Designing a nanobody against ribosome-recycling factor

A single histidine stands among the aliphatic and charged side chains of a largely helical site on ribosome-recycling factor from Bacteroidota. The binder is a 121-residue nanobody, numbered sequentially rather than by an antibody scheme. Every structure and every gain or loss of binding here is computed, and none is confirmed by experiment.

Target: MIRLFLPPLTEERRKELVKKCQGEGEHSKIAIRNIRRDAIEHIKKLQKNGLSEDAAKDAEADMQQITDKFTAQVEKHLDAKEKEIMSV

Starting nanobody: QVQLQESGGGLVQPGGSLRLSCAASGRIFSILFASWFRQAPGKEREFVAVALAGGTQTFYADSVQGRFTVSRDDAKNTVYLQMNSLKPEDTAVYYCAILAITPGGRSESYWGQGTQVTVSS

Predicted complex (target, then binder):
Amino acid sequence: MIRLFLPPLTEERRKELVKKCQGEGEHSKIAIRNIRRDAIEHIKKLQKNGLSEDAAKDAEADMQQITDKFTAQVEKHLDAKEKEIMSV
Amino acid sequence: QVQLQESGGGLVQPGGSLRLSCAASGRIFSILFASWFRQAPGKEREFVAVALAGGTQTFYADSVQGRFTVSRDDAKNTVYLQMNSLKPEDTAVYYCAILAITPGGRSESYWGQGTQVTVSS
């Protein structure tokens, strides 16, 4: 096995990588919440131009589900990445 | 910069069909909403249809429900409006609008310049 340009990982170095991954995960969750807020504001603009109130409520509910799903996917990905880093 | 280009407009007889396309160019991570609006001469711009991210949720103005279908191809960053059973009342400039997520995780609204649809005998 050839390991050119890849130094051995110490436990401290693995912990640093996990901390970086957690930070990236938190930034992703914050961005998803901001996008949800912008999407809800966009739906209100659609209502002003003729989207019905009932359709707007359905669209907001769907955006909530979509953002919850993305947040859960971020958590699942982060957990898998941490386990991968720590297993080596 | 993201730019939208509509195409597929034209002159069609009542009862006919047209398919509008809206291609987004530039760096887009994802399209959150893909919408169509229209504006007839002397009237305010009105909502026509919207497709949400996730692929299955679409909403329509009552005046086009059952005749128009909005769809999207996220691999091509392209939005479509299939217009069937066209009526003279559908004559308007049709605009594509999107709310997109760009690299860096920000959302931005973009509008096309419009394409003319004319329904007359």

In the starting model, the target's H42 lies against F33 and L99 of the binder. Nearby, binder framework residues F37 and F47 cover target L46 and N49. Each mutant is made from, and compared with, the best design so far, called the working design. Replacements are always in the binder.

1. Q: How is V50L with L52R, both in CDR2, expected to compare with the working design? A: Binding is likely impaired, so neither is kept. V50 rests against target L46 and L52 against target A59, while the mutant cannot be placed reliably. Extra bulk or a charge may suit these nonpolar contacts poorly.

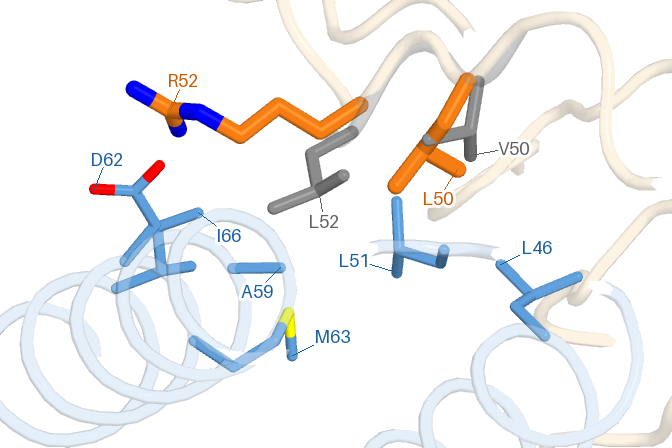
V50L and L52R near target L46, A59 and M63, with old side chains gray, new ones orange and target residues blue. Each close-up shows one of several predicted models, with close polar atoms joined by dashes; some don't hold up in repeat predictions, and the text doesn't count them.

2. Q: Is L32F with L52S likely to gain or lose affinity? A: It is predicted to lose affinity and is dropped. L32 in CDR1 touches target I35, and L52 touches target A59. The mutant's pose is uncertain. Serine offers less nonpolar surface and phenylalanine needs more room, so either could be responsible.

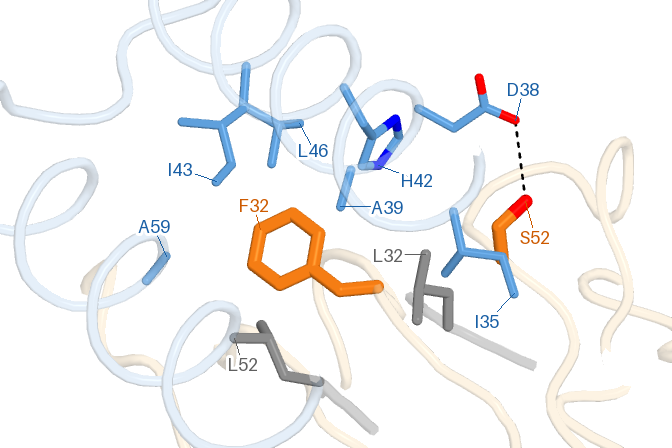
L32F and L52S with target I35, A39 and A59.

3. Q: Would Q57Y with G105R make the binder better? A: Probably not; the prediction is far worse, and both are discarded. Q57 in CDR2 hydrogen-bonds to target D62, while G105 in CDR3 only grazes target A31 and I35. No dependable pose emerges, so disruption of that hydrogen bond is only one possible cause.

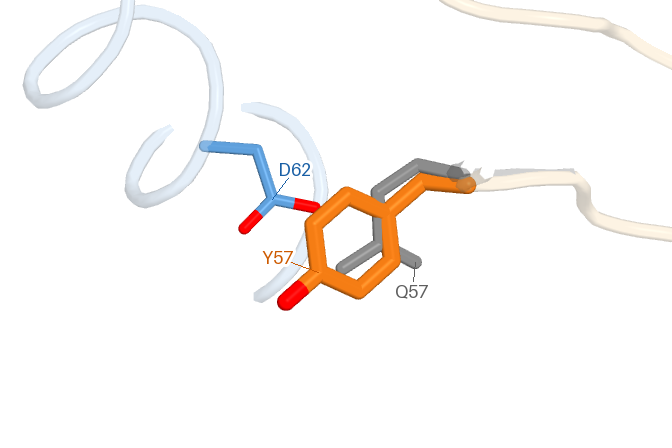
Q57Y beside target D62, with the mutant overlaid on the earlier design's pose.

4. Q: What binding outcome is expected from I101Q in CDR3? A: Predicted binding is greatly impaired, and I101 stays. The isoleucine lies against target I35. Although the mutant's placement is unresolved, this lone replacement suggests that a polar amide is a poor substitute beside that hydrophobic side chain.

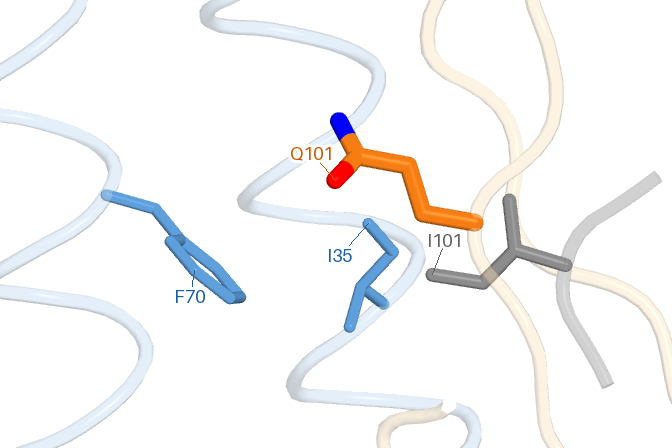
I101Q with target I35 and F70.

5. Q: Does L32E with S107N stand to gain or lose affinity? A: A large loss is predicted, and the pair is set aside. L32 contacts target I35, and S107 in CDR3 hydrogen-bonds to target D38. The mutant has no trustworthy pose. Glutamate may be unwelcome beside isoleucine, or asparagine may not fit where serine does.

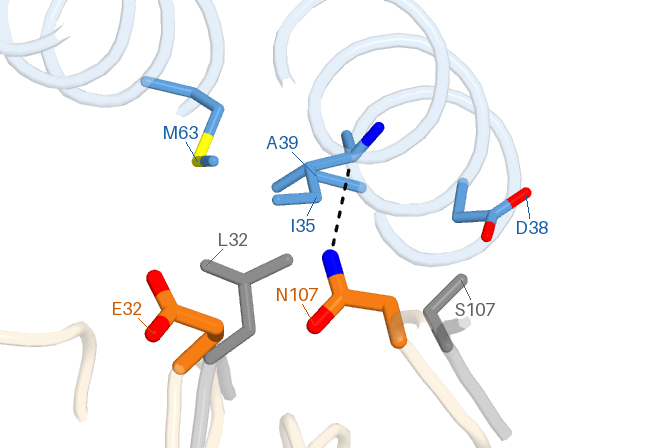
L32E and S107N near target I35 and D38.

6. Q: Would F59L in CDR2 improve the binder? A: Probably not; it is modelled as worse, so F59 stays. The ring spreads across target L51, A55, D58 and A59, whereas the leucine mutant cannot be positioned with confidence. Hydrophobicity alone seems insufficient here, and the ring's broad face may matter.

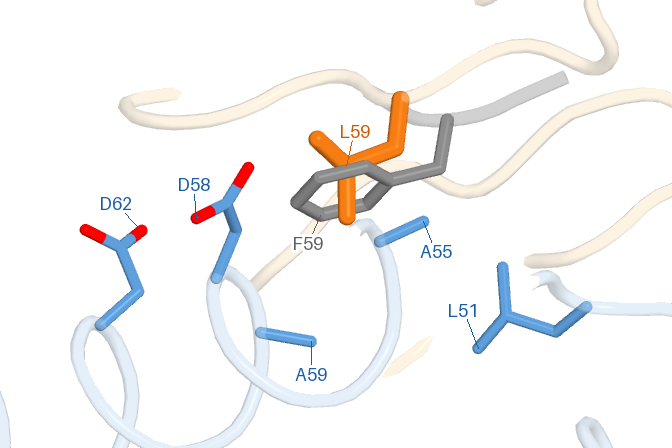
F59L with target L51, A55, D58 and A59.

7. Q: How should Q57F with L99S compare with the working design? A: Binding is expected to be much weaker, and neither is retained. Q57 hydrogen-bonds to target D62, and L99 in CDR3 leans on target A39 and H42. The new pose is unclear, but phenylalanine cannot donate that bond and serine has little bulk for packing.

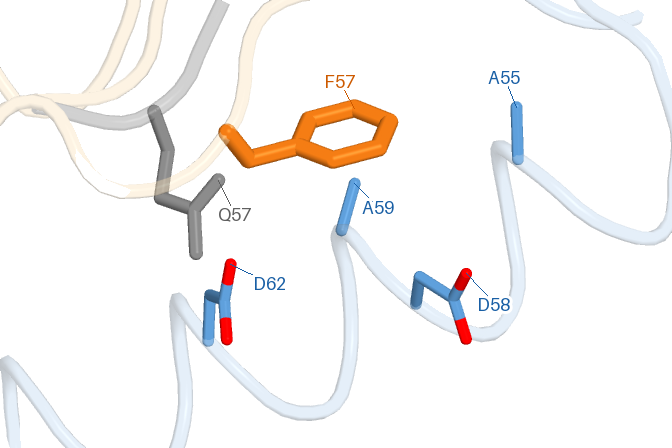
Q57F near target D58, A59 and D62.

8. Q: Is Q57R with S109D likely to raise or lower affinity? A: It is predicted to raise affinity and becomes the working design. R57 exchanges glutamine's hydrogen bond for a salt bridge with target D62. In CDR3, S109 only brushes target H42, whereas D109 hydrogen-bonds to it and forms a salt bridge with target K45. Both replacements complement the local charge, though their separate contributions are unknown.

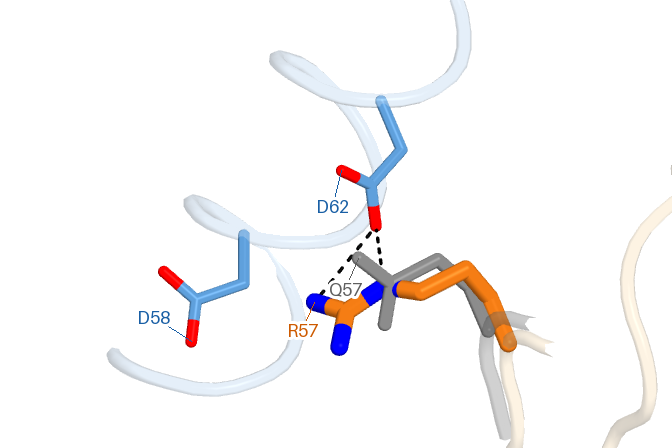
Q57R with target D58 and D62.

9. Q: Would L52M with D109W make a better binder? A: Probably not; it is computed to be far worse and is dropped. L52 sits against target A59 and M63, while D109 engages target H42 and K45. The mutant's position is uncertain. Tryptophan cannot preserve the salt bridge, a plausible cost, though the methionine may also contribute.

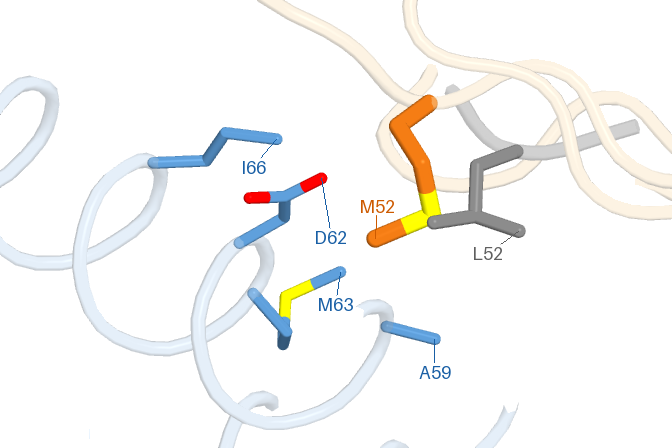
L52M among target A59, D62, M63 and I66.

10. Q: What is the expected outcome of F59R with G105N? A: Predicted binding is severely impaired, so neither is kept. R59 forms a salt bridge with target D58 but gives up the ring's contact with target A59, and N105 reaches target A31. Binder F47 and V50 both lose their packing against target L46. The new charge pair and other small gains apparently cannot repay the lost packing.

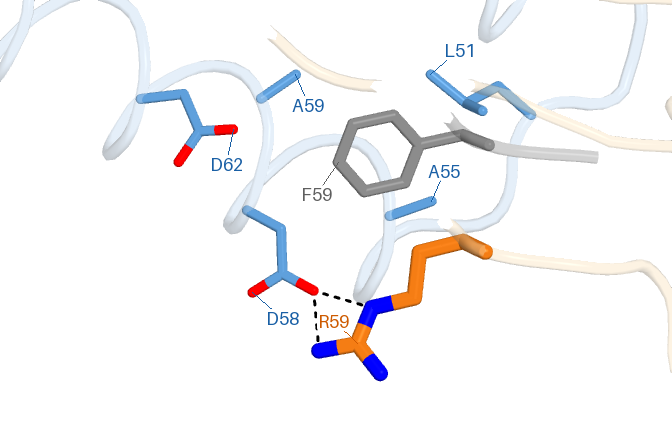
F59R near target A55, D58 and A59.

11. Q: Is A53K in CDR2 likely to gain or lose affinity? A: Likely neither; predicted affinity holds, and the working design is unchanged. Alanine skims target I66, and lysine skims both I66 and F70. Such glancing contacts presumably add little.

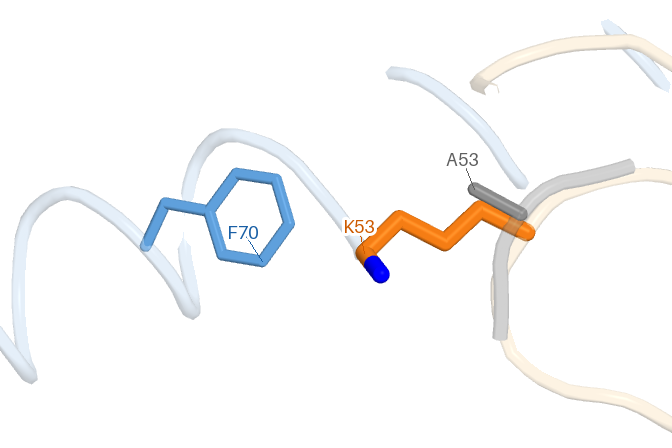
A53K beside target F70.

12. Q: Would F33I in CDR1 make the binder better? A: Probably, yes; predicted binding improves, and I33 is carried forward. Isoleucine keeps the ring's contacts with target A39, H42 and I43, though not M63. Binder S35 gains a hydrogen bond to target H42, and binder L99 settles against target D38 and A39. The smaller side chain may let its neighbours approach the helix more closely.

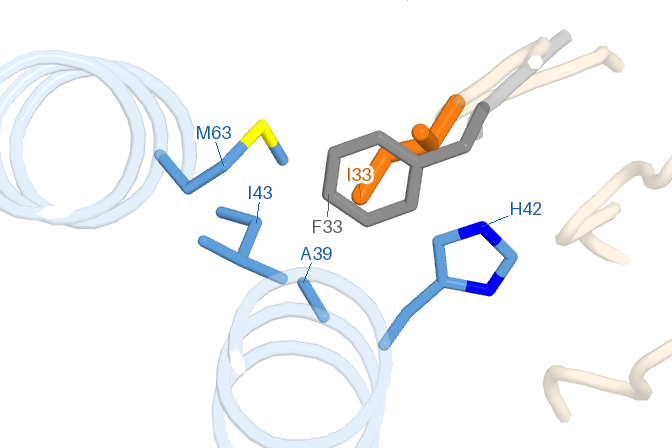
F33I with target A39, H42, I43 and M63.

13. Q: How is L99G with D109I expected to fare? A: Binding is likely impaired, and both are discarded. L99 covers target D38, A39 and H42, whereas glycine scarcely reaches H42. I109 still touches target H42 and K45, but without aspartate's hydrogen bond or salt bridge. Binder S35 and S107 lose their hydrogen bonds too, so both packing and polar losses may count.

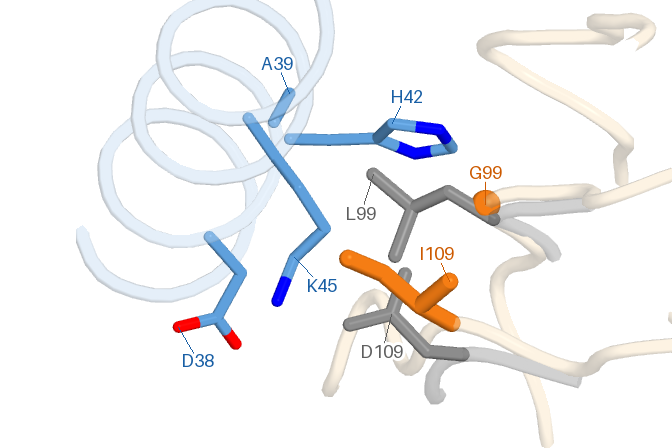
L99G and D109I with target D38, A39, H42 and K45.

14. Q: Should I33N with I101F gain or lose affinity? A: Likely neither; computed affinity is about the same, and the pair is not adopted. N33 retains target H42 but lets go of A39 and I43. F101 leaves target I35 and just grazes D38. Meanwhile, binder I31 takes up contact with target I35, and binder L99 shifts toward target K45 and gains a backbone hydrogen bond with H42. This rearrangement may offset the losses.

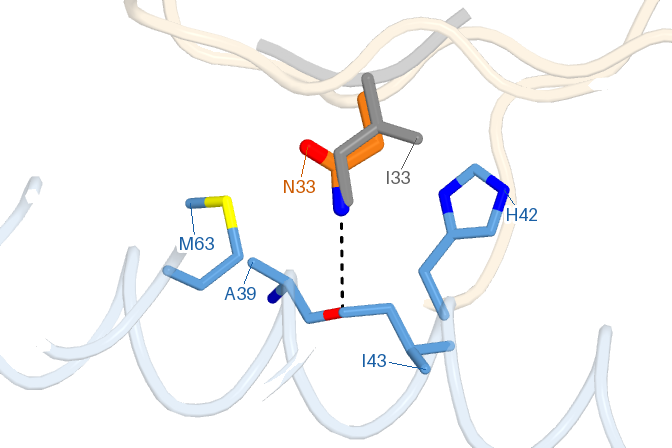
I33N near target A39, H42 and I43.

15. Q: Would L52I with S107L improve the binder? A: Probably not; it is predicted to be much worse and is set aside. I52 keeps target A59 and M63 but loses D62. L107 touches target D38 without being able to form serine's hydrogen bond. Binder S35 and D109 also lose their hydrogen bonds to target H42, so a weakened polar network is a plausible explanation.

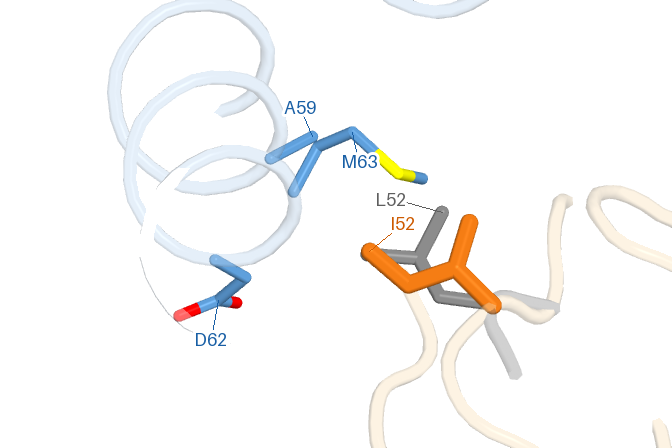
L52I with target A59, D62 and M63.

16. Q: What binding is expected from V50T with L52Y? A: It is modelled as far weaker, so neither is retained. T50 still meets target L46, and Y52 still meets target A59, D62 and M63. Binder S35 loses its bond to target H42, and binder L99 its contact with target D38. These modest changes do not readily explain so large a drop.

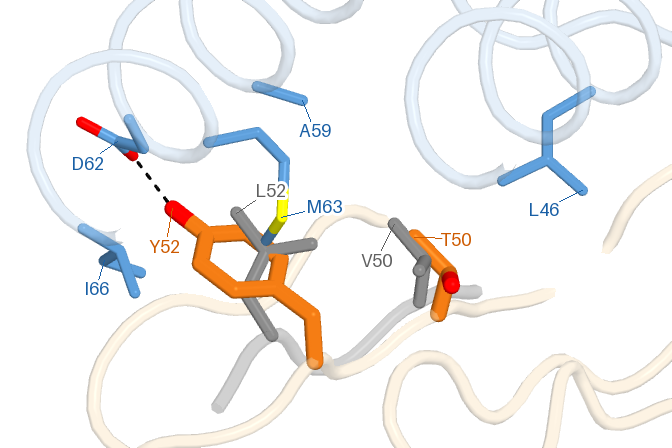
V50T and L52Y near target L46, A59, D62 and M63.

17. Q: Is V50Y with I101F likely to gain or lose affinity? A: A large loss is expected, and the mutant is dropped. F101 preserves the contact with target I35, but Y50 meets target A59 instead of L46. Binder F47 loses its packing with target L46 and N49, and binder S35 its bond to target H42. Tyrosine may be too bulky here, although this pair does not isolate its effect.

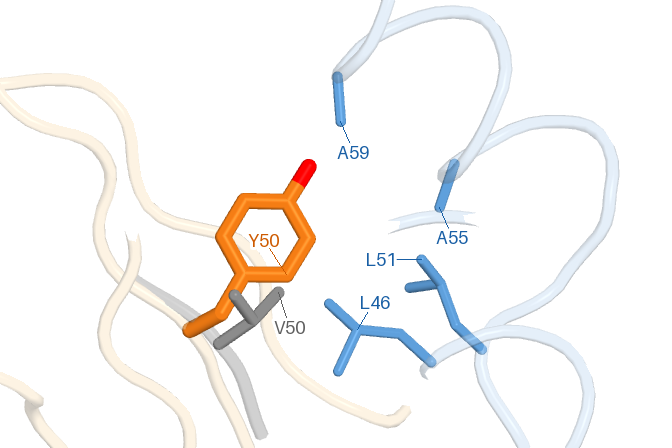
V50Y with target L46, L51, A55 and A59.

18. Q: Would G105L make the binder better? A: Probably not; predicted binding looks unchanged, and G105 stays. Glycine lightly touches target A31 and I35, while leucine rests more fully on A31. Added contact at this edge of the site seems to be worth little.

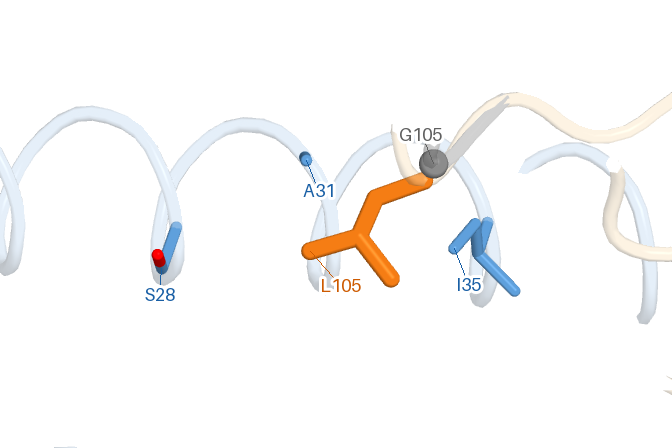
G105L near target S28, A31 and I35.

19. Q: How is A53K with T56G, both in CDR2, expected to compare with the working design? A: Binding is likely improved, and both are kept. K53 now lies against target F70, as does binder L32. T56 has no stable contact, while G56 grazes target D62 and I66. Binder R57 shifts its packing from target D62 to D58 and hydrogen-bonds to the D58 backbone. Since A53K alone is neutral in an earlier design, glycine's flexibility may help the loop settle, perhaps in cooperation with the lysine.

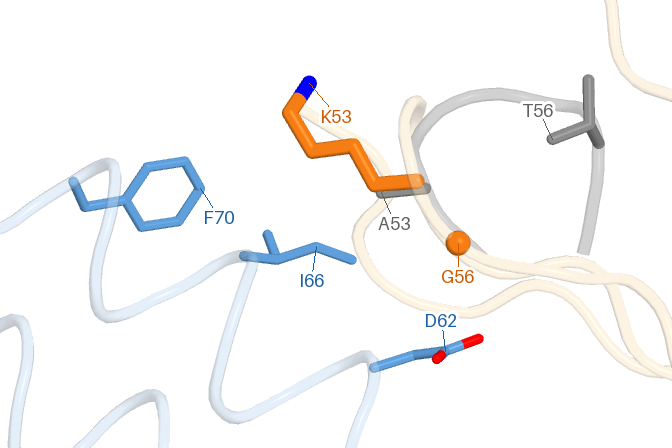
A53K and T56G with target D62, I66 and F70.

The best design overall carries F33I, A53K, T56G, Q57R and S109D. It is predicted to bind far better than the start, with a confidently modelled interface.

Final nanobody: QVQLQESGGGLVQPGGSLRLSCAASGRIFSILIASWFRQAPGKEREFVAVALKGGGRTFYADSVQGRFTVSRDDAKNTVYLQMNSLKPEDTAVYYCAILAITPGGRSEDYWGQGTQVTVSS

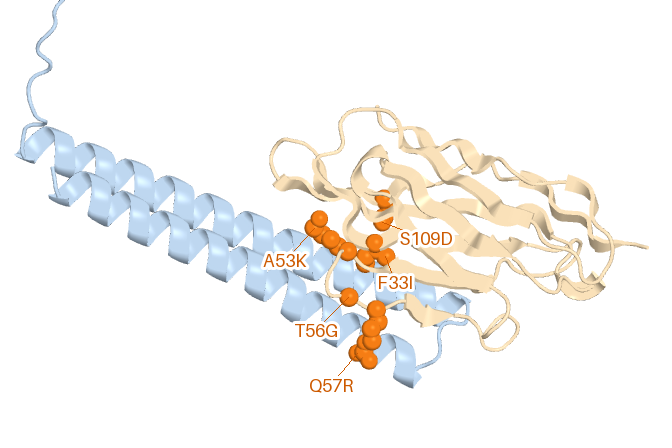
The final complex, with the target pale blue, the binder pale orange and side chains that differ from the start shown as orange spheres.

What does this target want from a binder? The predictions favor a hydrophobic core. Binder F37, F47 and V50 cover target L46, with F47 also making a backbone hydrogen bond to target N49. Binder F59 lays its ring across target L51, A55, D58 and A59, and L52 meets target A59 and M63. Around target A39 and H42, the models favor L99 and isoleucine over phenylalanine at 33, while I101 covers target I35.

Around this core, they favor matched polar partners: arginine at 57 for target D58 and D62, aspartate at 109 for target H42 and K45, and serine at 107 for target D38. K53 together with G56 is favored near target F70, while enlarging 105 offers no predicted gain.

The predictions argue against glutamine at 101, leucine at 59, and trading core packing for a salt bridge. Every mutant that replaces V50, L52, L99 or S107, puts an aromatic at 57, or removes the charge from D109 is also predicted to bind worse. Those replacements all come in pairs, so they are grounds for caution rather than verdicts on single residues.